# A nanobody against a nuclear transport factor 2 family protein

How can a binder hold a surface that offers so few polar side chains? This site, on a nuclear transport factor 2 family protein from Actinomycetes, consisted largely of alanine, glycine and leucine, with two acidic residues and a short loop. Small side chains give little to grip, although they leave the backbone accessible.

Target sequence: MSLVDSVRDAEVARSTAMAAGDLDALADLLHEDLRYGHASGLWDTKAEYLAKLAGGTLVYPAMTSTETGVLEADGLVLLWVEVDAEVITPAGQRHMHNASLTVWDVQGERPRMVAHQPTVLA

Starting nanobody: QVQLVESGGGLVQAGGSLRLSCAASGYTSSLRYVGWFRQAPGKEREGVAAMTLKGGLTLYADSVKGRFTISRDKGKNTVYLQMDSLKPEDTATYYCAAKDSRYKTGLYSHWGQGTQVTVSS

Modelled complex:
């Protein structure tokens, strides 16, 4: 299995863990130095992001990712995706459609996402 | 069918410590994580700490990090919140809640009745 294929599998696993609310599985896919960007412009560390999910102020009952680009360079895989998700916040449930860059560290035994940056799509 | 009961609240001076307990009973095998929440009068309820029951991952709000510790006694179906270096700002009703995998919403599905913590200056 190539490093790129490992990252493709990891992104599917991340979307699955998000939809299931499986925080242990999600934590295993995230780098300790994660910078997780939100469409609002807010940036979370790994701990901050997981705490939001554990606190119930951000819930994704459904999420799918479709690959739109990939690049392997210098121990990283950059994976561009389009994300379709249902999201629940205190304001209610809504659909989310974003284009995202995900950056994965592939130097360890398994891929770990180190950066996430979305752009809202219409 | 799942019941959560908090205990261990009380009055304590600033700088002191309390240990809260959340005892779970009923059909607990589908519970995936337990969270502690607090609500002061006139304020929104806020998440304080959480623990996943399978992997033991612990998570904390920034306001309590380094002062509070969540832990578990698996044999007694009990989750604890050790609260050290308490401040008057920690005064609130504290609730435990559990995420049950049988419910689709991803939201906490079971809540305790709450226990009062009052920190005097």

All structures and binding outcomes here were computer predictions, not measurements. Numbering runs sequentially along each chain, without an antibody scheme. Each design was compared with the reference, the best design up to that point, and every swap was in the binder.

## The tyrosines of CDR3 and CDR1

The first swap was Y108->D in CDR3, where the tyrosine packed against target A54 and hydrogen-bonded to its backbone. Binding was predicted to worsen. The design could not be placed reliably on the target. Aspartate probably lacked the reach and ring surface for either job, and it cannot donate a side-chain hydrogen bond when charged.

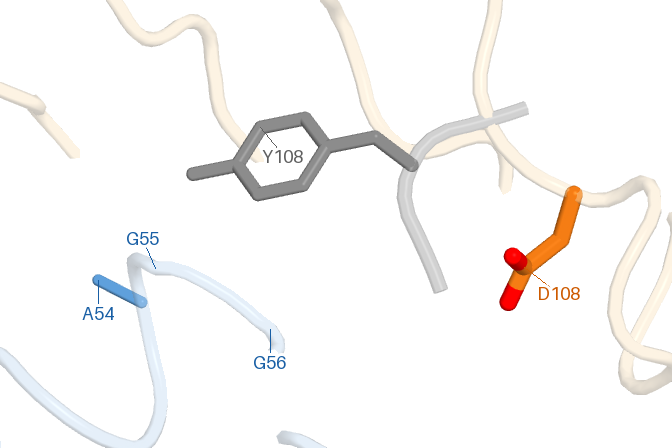
Y108->D overlaid on the reference pose near target A54, G55 and G56, with the old side chain gray, the new one orange and target residues blue. Each close-up shows one of several predicted models, with close polar atoms joined by dashes; the text counts only contacts that most of the models share.

In CDR1, Y33->F removed the hydroxyl from a ring that rested on target L23. The model expected binding to fall, and the binding arrangement became uncertain. Phenylalanine could in principle pack just as well, so a polar tip may have mattered here, although the tyrosine had shown no hydrogen bond to the target.

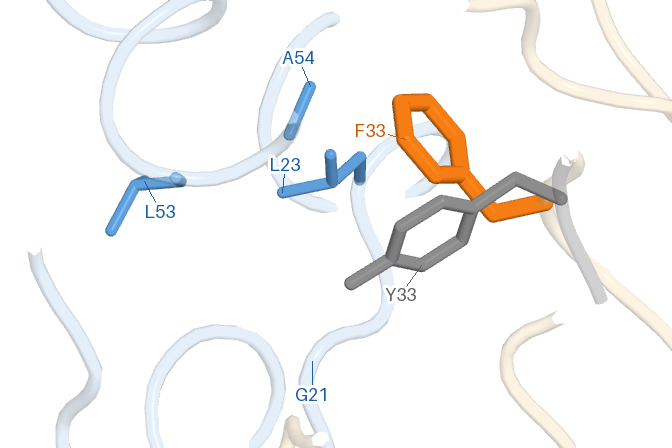
Y33->F with target G21, L23, L53 and A54.

## CDR2 at target D24

K54->N replaced a CDR2 lysine that only grazed target D24. The variant's predicted grip was looser than before, with no dependable pose. Even without a salt bridge, the positive charge may have helped near that aspartate.

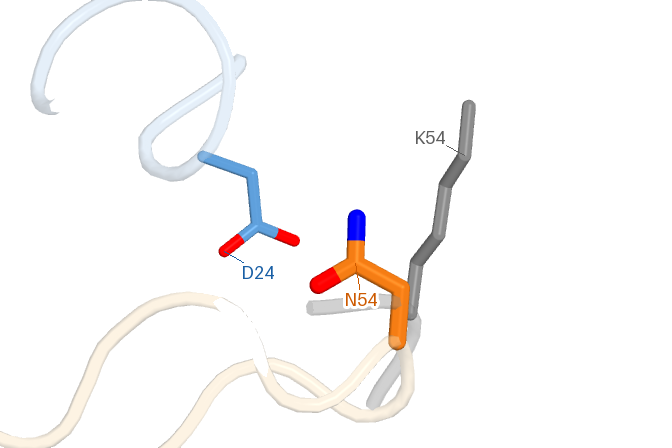
K54->N overlaid on the reference pose beside target D24.

## Around target A20, G21 and L23

K99->H changed a CDR3 lysine that had no consistent contact with the target. The result was a better predicted binder, and it became the reference. Histidine brushed target A20 and G21. Such light contact explained little, but a compact ring may have suited this patch better than a flexible, charged chain.

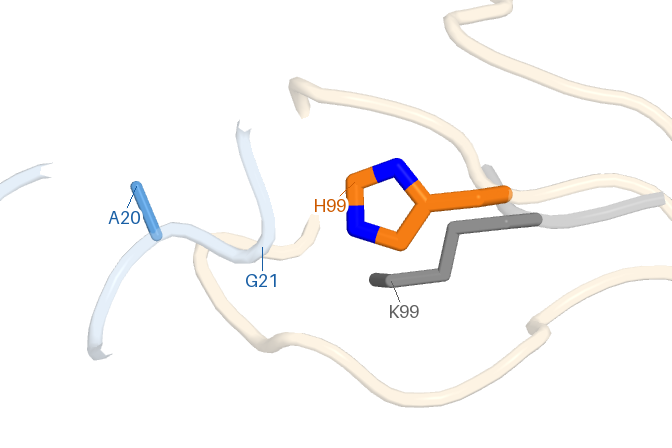
K99->H with target A20 and G21.

Y33->R revisited the tyrosine lying against target L23. With this swap applied, modelled binding was enhanced, and the reference now carried Y33->R + K99->H. Arginine kept the L23 packing and added a hydrogen bond to the target G21 backbone. Meanwhile, binder R32 lost a hydrogen bond to the target A20 backbone and its packing on target D22. Taken with the phenylalanine result, this suggested that position 33 needed both a greasy stretch and a polar end.

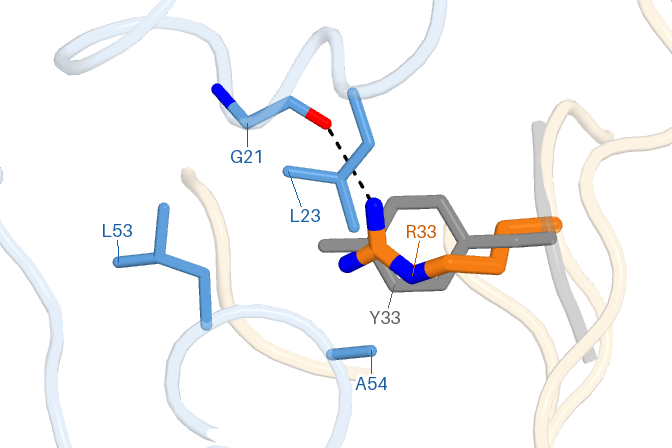
Y33->R with target G21, L23, L53 and A54.

## CDR2 along the target helices

L57->T shortened a CDR2 leucine that lightly touched target L23, D24, A27 and L50. Against the reference, the computed outcome was strongly negative for binding. No trustworthy pose emerged. The leucine probably filled a mostly nonpolar space that the smaller, more polar threonine could not, so its light contacts may have added up.

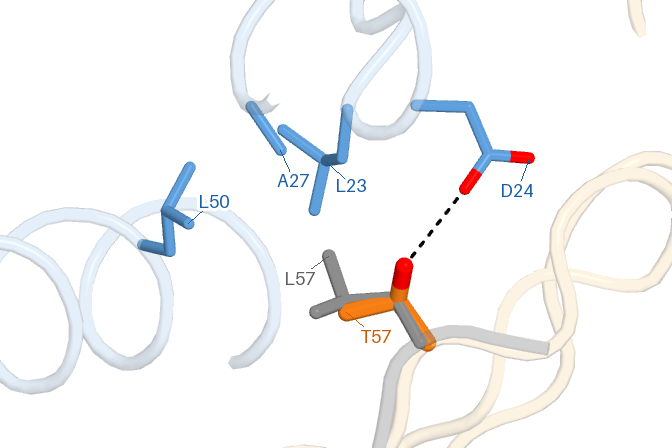
L57->T with target L23, D24, A27 and L50.

Next door, G56->N added a side chain where glycine just reached target D24. Binding was predicted to worsen. Asparagine made the same marginal contact, so the contacts did not explain the loss. The loop may have relied on backbone angles that come most easily to glycine.

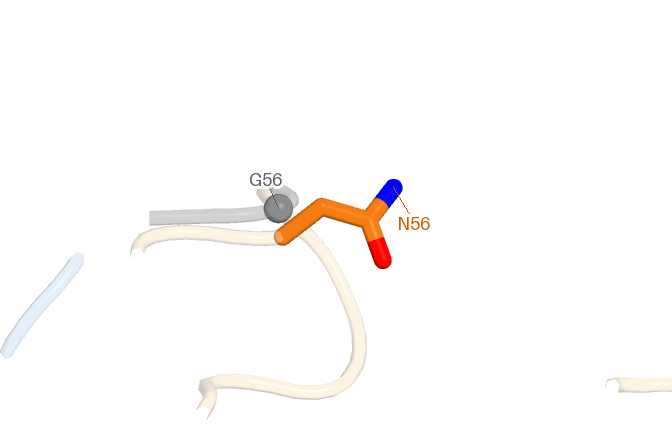
G56->N, with no target residue close enough to be drawn.

## CDR3 between target A19 and P61

G106->D altered a CDR3 glycine that skimmed target A19, A20, G21 and V59. The model expected binding to fall sharply and could not settle on a pose. A carboxylate here would probably have shed water with no positive partner to compensate.

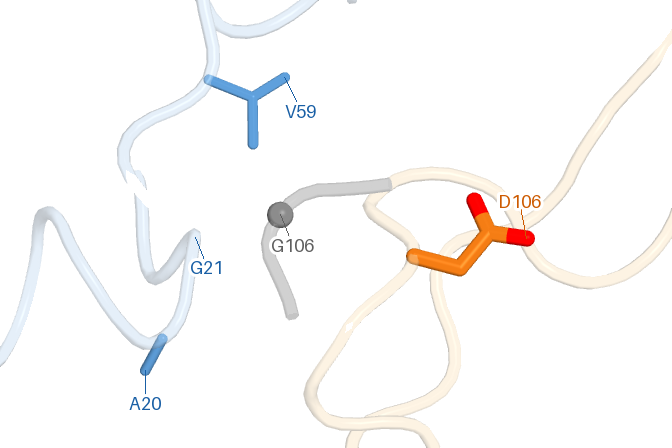
G106->D overlaid on the reference pose near target A20, G21 and V59.

T105->S removed a methyl group from a threonine in faint contact with target A19 and A20. The predicted grip was about as tight as before, and the reference stood. Serine lightly touched target A19 and P61, suggesting that the methyl had contributed little.

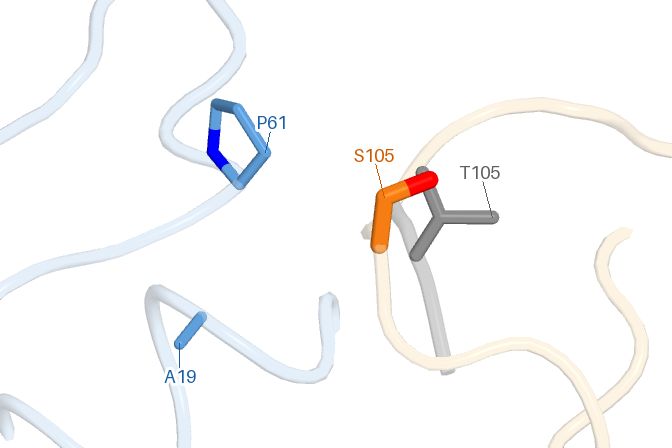
T105->S with target A19 and P61.

G106->P returned to the glycine near target A19, A20, G21 and V59. This gave a better predicted binder, and the swap was carried forward. Proline packed against target A19, V59 and P61, while binder L107 lost its packing on V59. Unlike aspartate, the ring offered nonpolar surface to a nonpolar patch, and it may also have stiffened the loop in a useful shape.

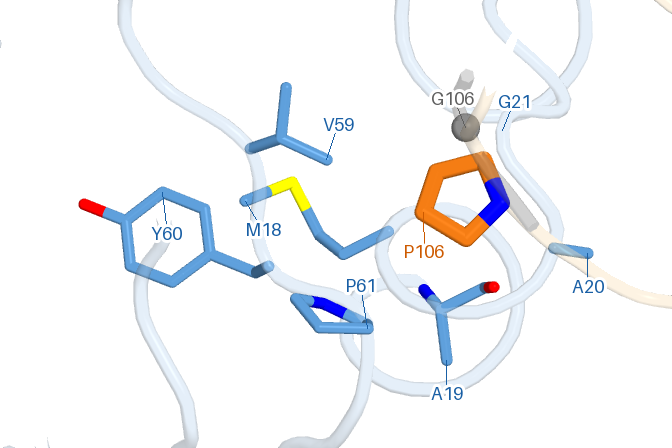
G106->P with target M18, A19, A20, G21, V59, Y60 and P61.

## The hydrogen bond to target D24

T52->K replaced a CDR2 threonine that both packed on target D24 and hydrogen-bonded to it. With lysine in place, predicted binding was greatly reduced. The model found no convincing pose. Opposite charges can look like an obvious match, but lysine was probably too long for a spot where a short hydroxyl side chain already reached its partner.

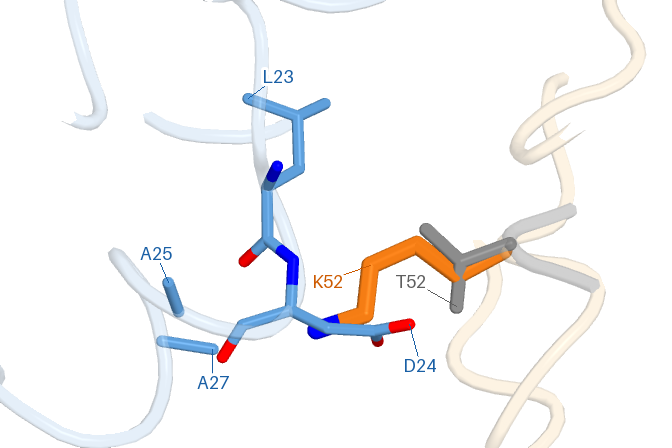
T52->K overlaid on the reference pose near target L23, D24, A25 and A27.

## CDR3 across target A20 and V59

L107->Y enlarged a leucine that by now only brushed target V59. The computed outcome was essentially flat for binding, and leucine stayed. Tyrosine packed on target V59 and I88, a reminder that additional contact need not improve a prediction.

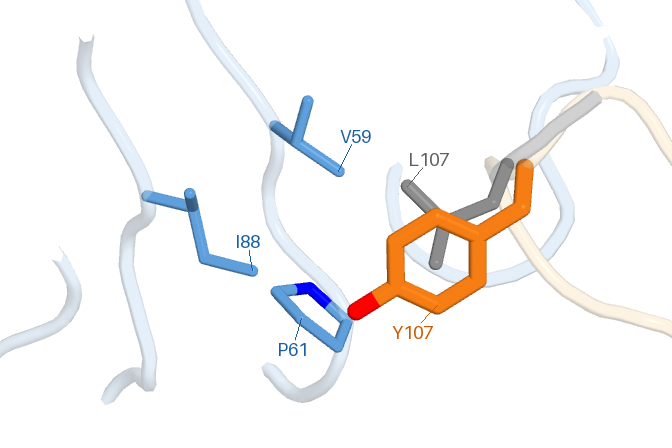
L107->Y with target V59, P61 and I88.

P106->L replaced the proline seated against target A19, V59 and P61. Binding was predicted to worsen. Leucine packed instead on target G21, L53, L58 and Y60. Binder T105 gained a backbone-to-backbone hydrogen bond with target A20, L107 regained target V59, and Y108 packed on target G56. The larger side chain apparently shifted the loop, and the new contacts seemed not to repay the loss of proline's fit or rigidity.

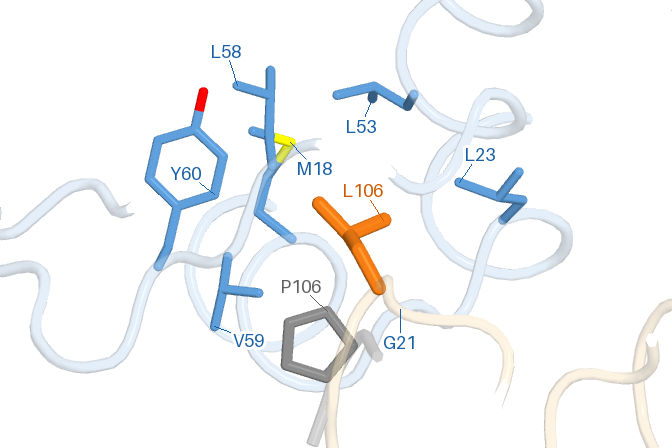
P106->L with target M18, G21, L23, L53, L58, V59 and Y60.

H99->T changed the histidine, which in the current reference hydrogen-bonded to the target A20 backbone and packed on G21. The model expected binding to fall steeply. Threonine made no lasting target contact, although binder R33, L57 and L107 gained packing on target A54, L23 and V59, respectively. Threonine was probably too short, while the original lysine had been long enough but perhaps too mobile.

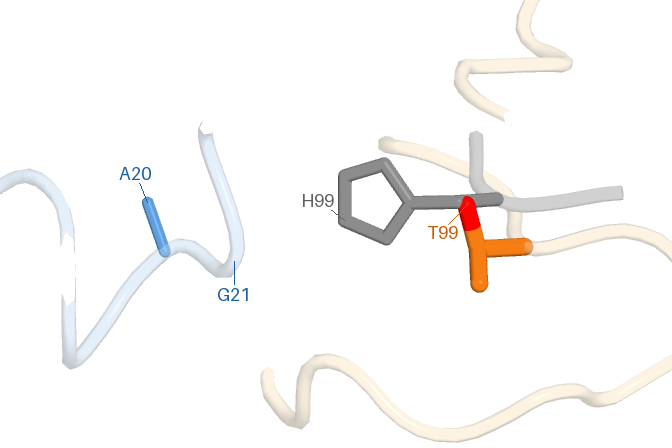
H99->T with target A20 and G21.

L107->M again varied the leucine at the edge of target V59. The variant's modelled grip was neither clearly tighter nor looser, so the reference was kept. Methionine packed on V59. As with tyrosine, closer contact brought no evident benefit, suggesting a tolerant position.

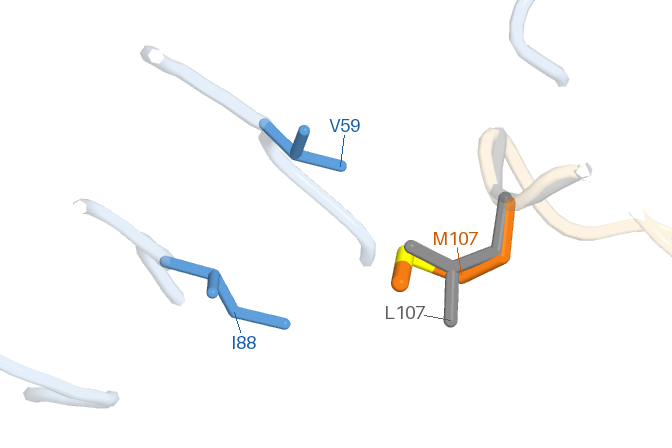
L107->M with target V59 and I88.

P106->A removed the ring that packed on target A19, V59 and P61. The result was a worse predicted binder. Alanine formed a backbone-to-backbone hydrogen bond with target A19, and binder L107 packed on target V59 again. Glycine, alanine and leucine all fell short of proline, which pointed to its particular shape or stiffness over nonpolar character alone.

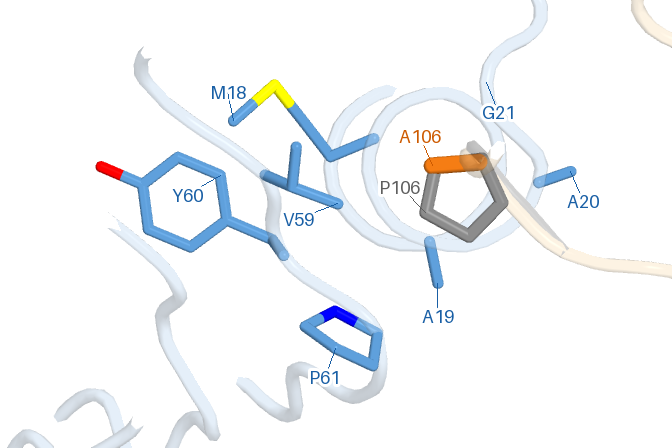
P106->A with target M18, A19, A20, G21, V59, Y60 and P61.

## The whole interface

The best design carried Y33->R + K99->H + G106->P. It was predicted to bind far better than the starting nanobody, and its interface was modelled with confidence.

Final nanobody: QVQLVESGGGLVQAGGSLRLSCAASGYTSSLRRVGWFRQAPGKEREGVAAMTLKGGLTLYADSVKGRFTISRDKGKNTVYLQMDSLKPEDTATYYCAAHDSRYKTPLYSHWGQGTQVTVSS

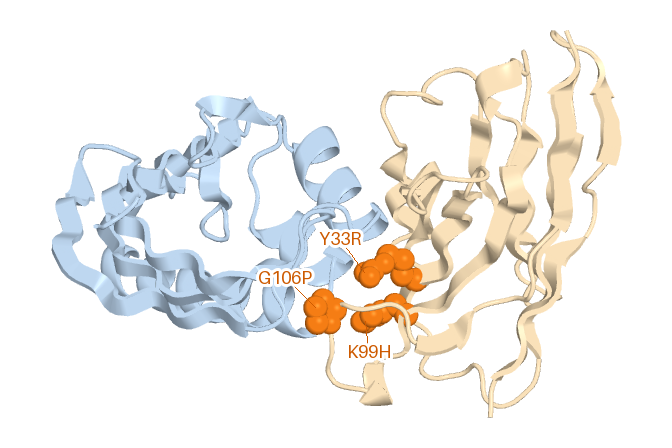
The final complex, with the target pale blue, the binder pale orange and the side chains that differ from the start as orange spheres.

The predictions favored side chains that combined packing with a hydrogen bond to the target backbone: binder R33 at target L23 and G21, H99 at G21 and A20, and Y108 at A54. They also favored a compact, rigid proline at binder position 106 against target A19, V59 and P61.

In CDR2, short, polar T52 and the backbone of binder G55 hydrogen-bonded to target D24. Nearby, the predictions preferred a positive lysine at 54, glycine at 56 and nonpolar leucine at 57. Binder L59 packed on target L50 and A51, binder F37 packed on target G55, and binder D62 sat near the like charge of target E48, but none of these was varied. Binder positions 105 and 107 tolerated the swaps tried.

The predictions argued against aspartate at binder 106 or 108, a long lysine at 52, a purely nonpolar ring at 33, and a short threonine at 57 or 99.